The target is a protein from Lachnospiraceae that contains the C-terminal domain of the sporulation initiation factor Spo0A. The sequence used here may cover just one domain of it.

Target: MREKNIYEKIAEKYNTTPEEVRREMQIAIDTGFDNPDPAVQEEWKKMTLKGERPTPEEVINYAVKKTKRKIKI

The binder is a 77-residue minibinder, and it starts from this sequence: NEEEEEEEEELFRFATYGGAALIELFAYGEMKSLDEVDDSIAEKAVKIFEKKTGKKLSKKKSIKAFKEFIQILADEA

The two are predicted to dock like this:
């Protein structure tokens, strides 16, 4: 059971709102996604995206997934 | 004071930049998982932010901020 989401935790730390946190994360992600370096673009391609641009949730899930070993039953 | 407020605002922007920085670190093979983060990797993330934004961060505070960001993500796992 989840108590606070990531945006709420960061918002509390920096005395702001979860919406502002998410908004700033999206701006930063957009900047990184526009990096033309082929190595960086290959990394972005490894993510599962619902649209044409990554969302903060998708980036977070990707980083978490790379860390965890998934055991499928 | 005013210096602390400006520095905290820039640290906030760096913290929200953490996801994009992670992707670059993964792309260049500097980091393979959230468990690998140490001061050296955090400093690389700071350099990515400084290069992209032209801003200069306190080294000590920015390393701490990145590690805290990573801990927040790791707790989600």
């Amino acid at each position: 059971m989840r108590e606070k989401n990531i945006y709420e935790k960061i918002a509390e730390k920096y005395n702001t709102t979860p919406e502002e946190v998410r908004r700033e994360m999206q701006i930063a992600i957009d900047t990184g996604f526009d990096n033309p370096d082929p190595a960086v673009q290959e990394e972005w391609k490894k993510m599962t995206l619902k649209g044409e641009r990554p969302t903060p949730e998708e980036v977070i899930n990707y980083a978490v997934k790379k860390t965890k070993r998934k055991i499928k039953i | 004071n005013e210096e602390e407020e400006e520095e905290e605002e820039e640290l906030f922007r760096f913290a929200t930049y953490g996801g994009a920085a992670l992707i670059e670190l993964f792309a260049y093979g500097e980091m393979k998982s959230l468990d690998e983060v140490d001061d050296s990797i955090a400093e690389k993330a700071v350099k990515i932010f400084e290069k992209k934004t032209g801003k200069k961060l306190s080294k000590k505070k920015s390393i701490k901020a990145f590690k805290e960001f990573i801990q927040i993500l790791a707790d989600e796992a």

The site on the target is mostly helical. It offers nonpolar side chains such as I6, I10, M25, W44, V59 and V64, the tyrosines Y14 and Y62, and charged groups including K13, E24, D37 and E43. The starting binder meets it with helix 1, the loop that follows, and helix 3. All structures and effects described here come from a prediction model, with nothing measured, so real binding may differ.

Each mutant is built on the best design so far, called the reference, and is compared with it. Mutations are always in the binder, and the starting design is the first reference.

The first mutant, G19L/A20P, is expected to help binding. In binder helix 1, G19 has no side chain and only grazes target V59, whereas L19 reaches a hydrophobic cluster made of target M25, I29, P56, V59 and I60. Next door, A20 lies loosely near target A28, I29 and G32, while P20 settles against A28 and I29. Burying more nonpolar surface probably explains the gain, and any strain from a proline within a helix seems affordable, though the two mutations cannot be credited separately. This mutant becomes the reference.

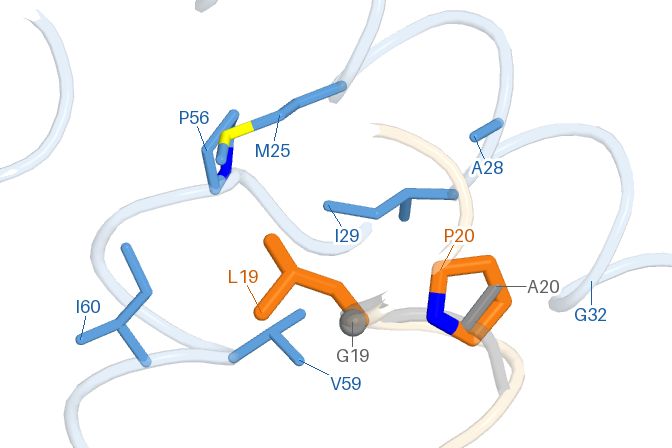
G19L/A20P among target M25, A28, I29, G32, P56, V59 and I60, with the old residues in gray, the new ones in orange and the target's in blue. Each close-up shows one of several predicted models, with close polar atoms joined by dashes; the description keeps to bonds found in a majority of the models.

With L11F/L34V, the binder is less likely to bind, by the model. Position 11 in helix 1 only brushes target Y14, whether it holds leucine or phenylalanine. In the binder loop, V34 keeps the backbone hydrogen bond to target T67 and the contact with A63, but no longer reaches V64. The shorter side chain may be the cost, although L11F could share the blame. A new salt bridge from binder D35 to target K70 does not make up the difference, and both leucines stay.

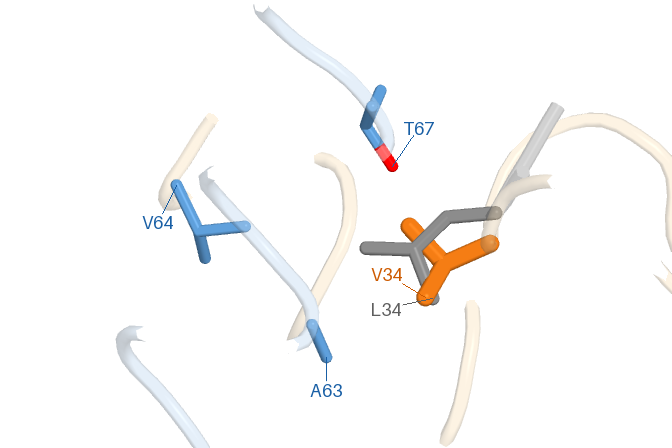
L34V beside target A63, V64 and T67.

L73D is expected to hurt binding badly. In the reference, L73 on helix 3 rests against target I6 and I60. The mutant cannot be placed on the target with any confidence, so its contacts are unknown. The likely reason is that aspartate both removes a hydrophobic contact and brings a charge next to two isoleucines, which cannot replace the water it would have to shed. L73 is kept.

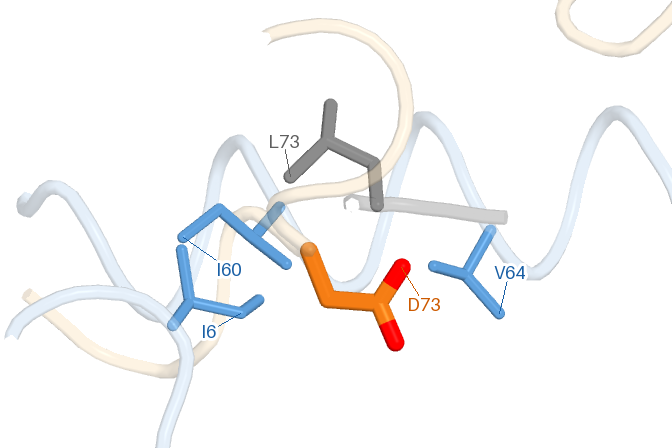
L73D, overlaid on the pose of the reference, with target I6, I60 and V64.

A15T makes the design more likely to bind, by the model. A15 in helix 1 touches only target Y14. Threonine keeps that contact, adds a hydrogen bond to the tyrosine and also reaches target I10, while binder L11 now lies against Y14 too. With a hydroxyl and a methyl on a compact side chain, threonine seems well matched to a spot that is partly polar and partly hydrophobic. T15 joins the reference.

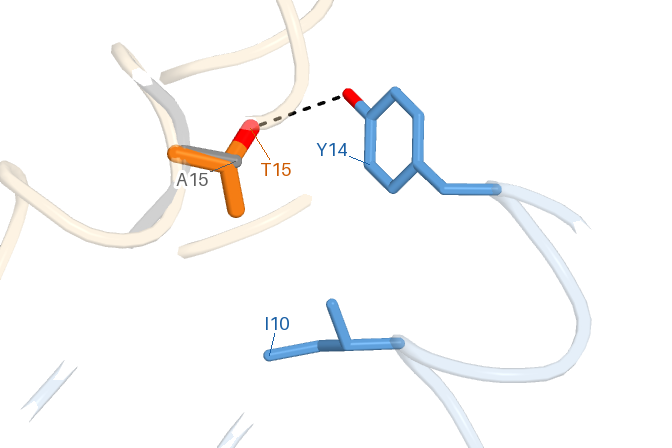
A15T next to target I10 and Y14.

Y28R is expected to make little difference. Y28, late in helix 1, hydrogen-bonds to target D37 and lies across D37, A39 and V40. Arginine forms a salt bridge with D37 but gives up the packing of the ring. The gain and the loss appear to cancel, a reminder that a new charge pair need not be an improvement. The reference retains Y28.

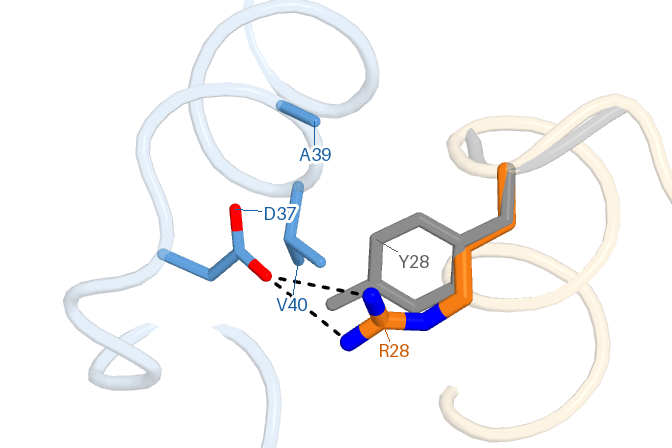
Y28R near target D37, A39 and V40.

The model finds A27V much less likely to bind. A27 in helix 1 sits against target V40 and E43, and valine touches both of these plus A39. Elsewhere, binder Y28 loses its contact with target A39, and binder Y17 loses target T31. These modest shifts do not fully explain so large a drop. Plausibly the chains come so close here that a branched side chain pushes its neighbors out of place. Alanine stays.

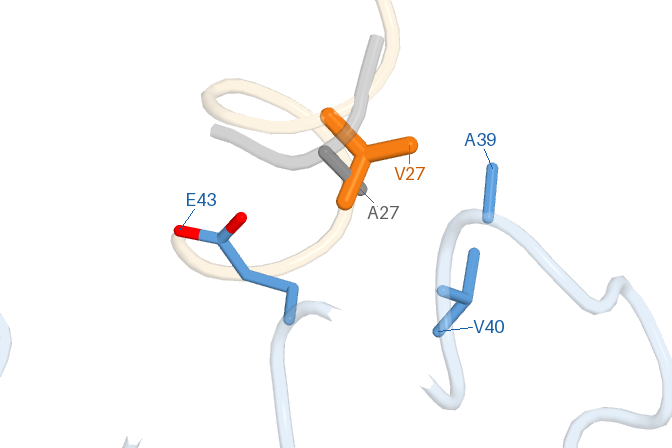
A27V with target A39, V40 and E43.

Y17S/E76L is expected to help. In helix 1, Y17 lies on target A28 and T31, while the small S17 hardly reaches A28. In helix 3, E76 touches target I6 and pairs with K9, and L76 trades that salt bridge for nonpolar contact with both I6 and V64. Binder A77 moves from target V64 to T67, and binder E24 loses its hydrogen bond to target N35. Better hydrophobic cover from L76 is a reasonable explanation, but removing the bulky tyrosine could also contribute. Both mutations are carried forward.

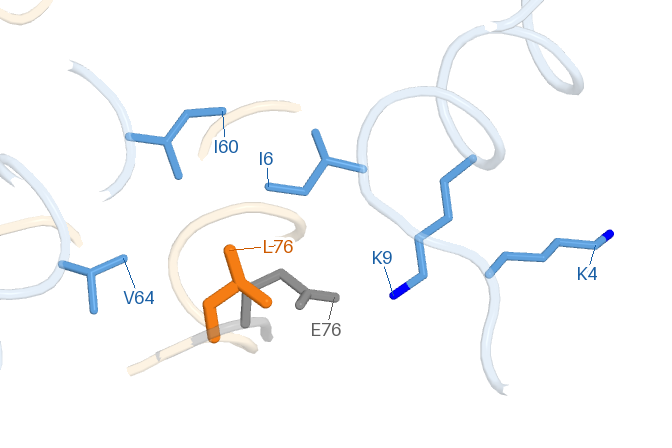
E76L among target K4, I6, K9, I60 and V64.

For F26S/L34K, the model makes binding less likely. The ring of F26 in helix 1 spans target E43, Y62, A63 and K66, and serine keeps only E43. In the loop, L34 covers target A63 and V64 and bonds through its backbone to T67, whereas K34 finds no lasting partner. Each mutation strips nonpolar contact from the same target helix, so either or both could be responsible. Neither is adopted.

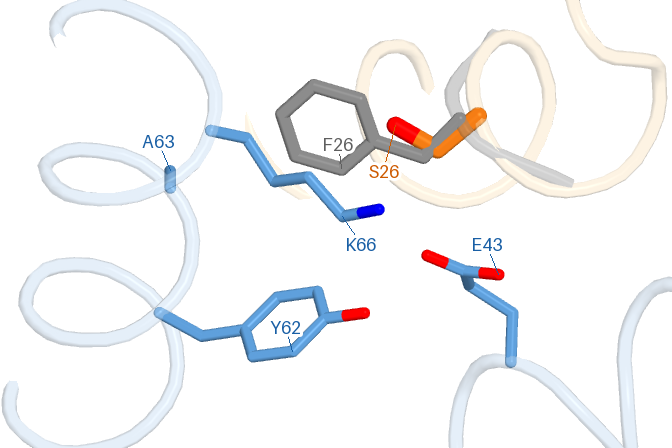
F26S facing target E43, Y62, A63 and K66.

T15W is expected to hurt a great deal. Tryptophan still touches target I10 and Y14, still hydrogen-bonds to Y14, and even adds K13. On binder helix 3, however, F69 comes away from target M25 and L76 from target V64. This suggests that the large ring props the binder away from other parts of the site, so a residue can gain contacts while the interface as a whole suffers. T15 remains.

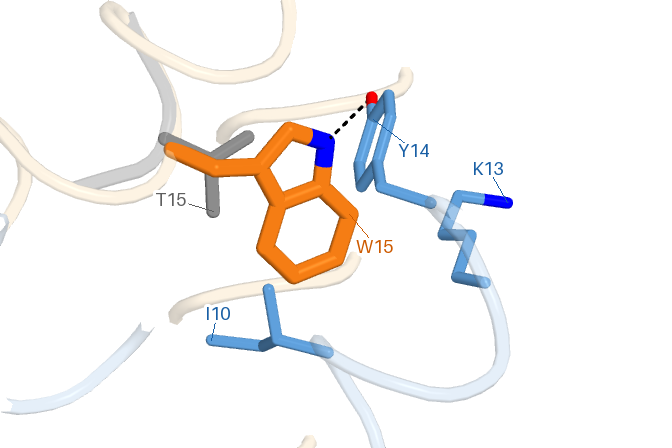
T15W alongside target I10, K13 and Y14.

L19I/F26H, a pair in helix 1, is far less likely to bind, by the model. Isoleucine is as large as leucine but branches closer to the backbone. I19 holds target V59 and I60 and picks up A63, yet lets go of M25, I29 and P56. H26 hydrogen-bonds to target E43 but leaves Y62, A63 and K66. Two broad contacts shrink together, which probably accounts for the size of the loss, though the share of each is unknown. The reference is unchanged.

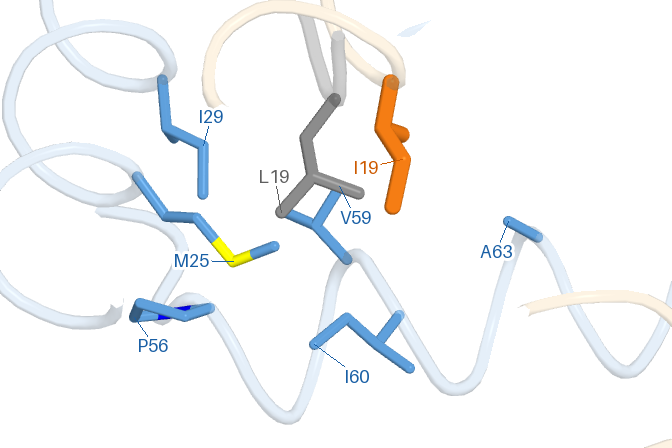
L19I among target M25, I29, P56, V59, I60 and A63.

T16A leaves predicted binding about where it was. Threonine and alanine at this helix 1 position both touch target E24 and M25, so the extra hydroxyl and methyl seem to add little. The same two residues differ at position 15, where threonine finds a hydrogen-bond partner. The reference keeps T16.

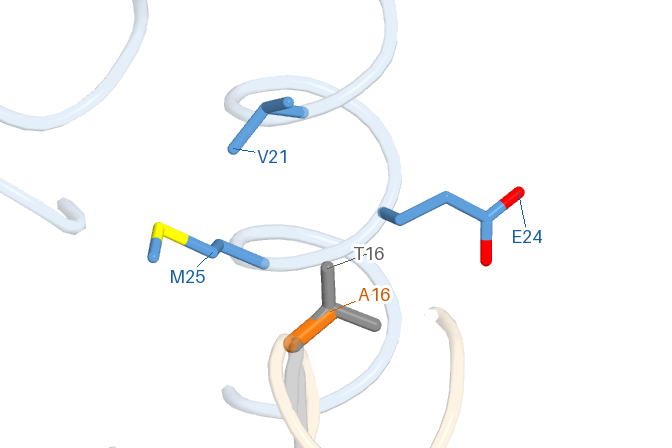
T16A beside target V21, E24 and M25.

I23V is expected neither to help nor to hurt. I23 in helix 1 contacts target E43, W44, M47, V59 and Y62, and the shorter valine falls short of V59 and Y62. Those contacts may be dispensable because binder L19 and F26 also cover these target residues. I23 stays in place.

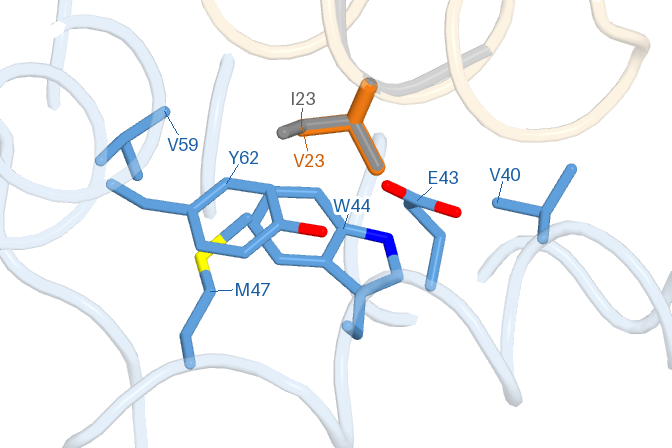
I23V with target V40, E43, W44, M47, V59 and Y62.

By the model, T15F/A27Y is much less likely to bind. F15 touches target I10, K13 and Y14 but lacks the hydrogen bond to Y14. Y27 keeps target V40 and E43 and bonds to the backbone of A39, while its binder neighbor Y28 loses packing against target D37 and A39. Binder F69 also parts from target I10. Crowding is the likely cause, since larger residues have already fared poorly at each position alone. Both mutations are dropped.

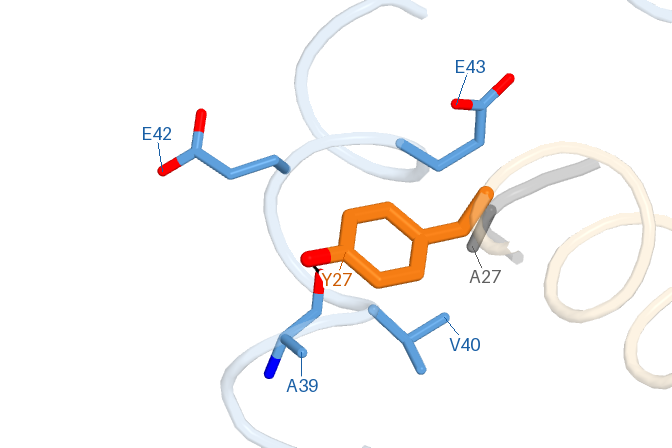
A27Y near target A39, V40, E42 and E43.

P20L/L76Y is expected to hurt. In helix 1, L20 keeps target A28 but exchanges I29 for G32, which has no side chain to offer. In helix 3, Y76 keeps target I6 and moves from V64 to I60, while binder A77 slips from target T67 back to V64. The larger residues may fit less snugly, but the contacts do not single out either one. P20 and L76 are retained.

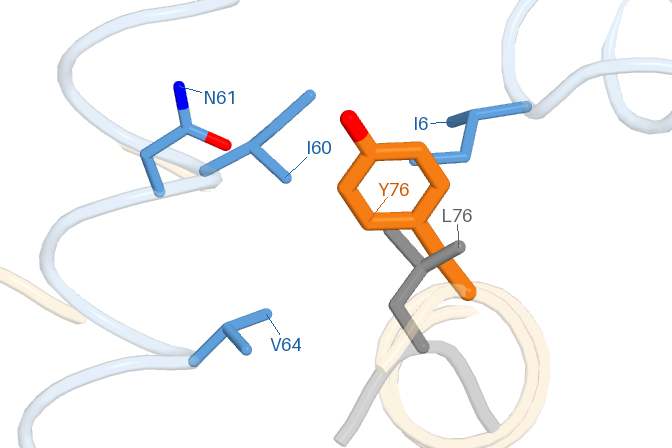
L76Y beside target I6, I60, N61 and V64.

F12W/L76I lowers the modelled likelihood of binding. W12 in helix 1 meets the same target residues as F12, namely Y14, T16, E20, V21 and E24, and I76 meets target I6 and V64 just as leucine does. The direct contacts therefore do not explain the result. Binder L11 loses target Y14 and binder T16 loses target M25, which may reflect a small shift of helix 1. The reference stands.

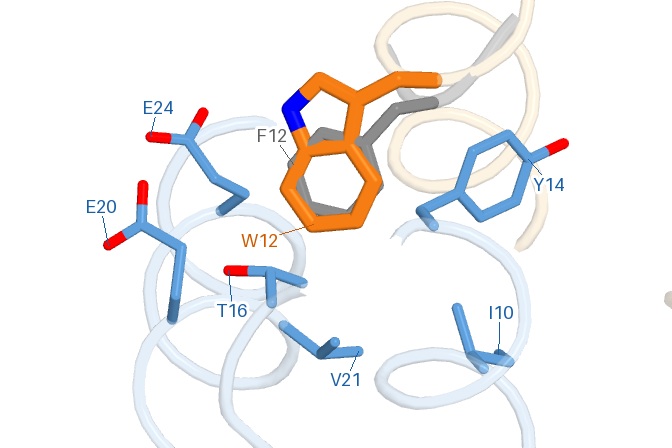
F12W among target I10, Y14, T16, E20, V21 and E24.

E68I is about as likely to bind as the reference, by the model. E68 on helix 3 forms a salt bridge with target K13, and isoleucine instead leans against that lysine, while binder F69 loses touch with target M25. Lysine has a hydrocarbon stem as well as a charged tip, which may be why either partner serves. E68 is kept.

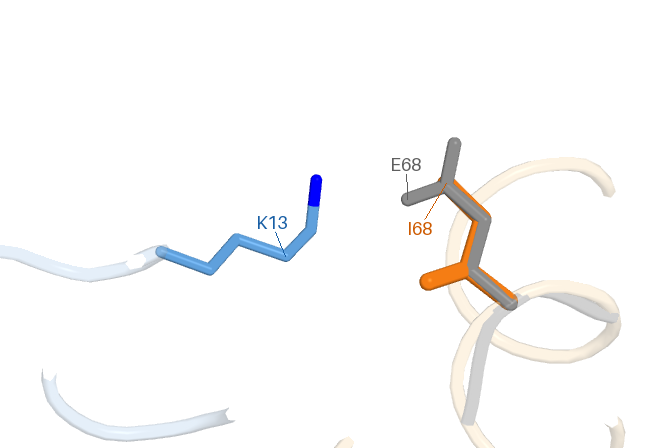
E68I next to target K13.

The best design overall carries A15T/Y17S/G19L/A20P/E76L. By the model, it is far more likely to bind than the starting design, and its interface is predicted with confidence.

Final design: NEEEEEEEEELFRFTTSGLPALIELFAYGEMKSLDEVDDSIAEKAVKIFEKKTGKKLSKKKSIKAFKEFIQILADLA

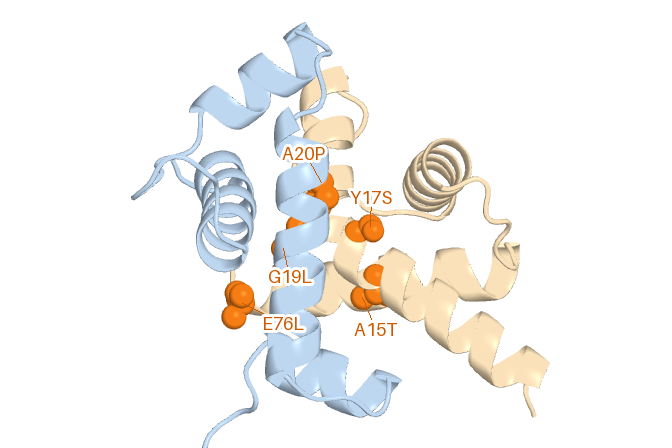
The whole final complex, with the target in pale blue, the binder in pale orange and the side chains that differ from the start as orange spheres.

For this target, the predictions favor a broad hydrophobic face with closely fitted side chains. On binder helix 1, L19 reaches the cluster around target M25, I29 and V59, with P20 beside it, while F12 and F26 lay aromatic rings on either side. Binder L34 in the loop covers target A63 and V64, and L73 and L76 on helix 3 cover target I6, I60 and V64. Of these, only position 73 is tested alone, so the other preferences rest on paired mutations.

The predictions also favor compact residues at two binder positions: threonine at 15, where it can hydrogen-bond to target Y14, and alanine at 27. There is more freedom elsewhere, with threonine or alanine at 16, isoleucine or valine at 23, tyrosine or arginine at 28, and glutamate or isoleucine at 68. The changes to avoid, by the model, are aromatic bulk at 15, a larger side chain at 27, a negative charge at 73, and combinations that thin out the nonpolar contacts of positions 19, 26 and 34.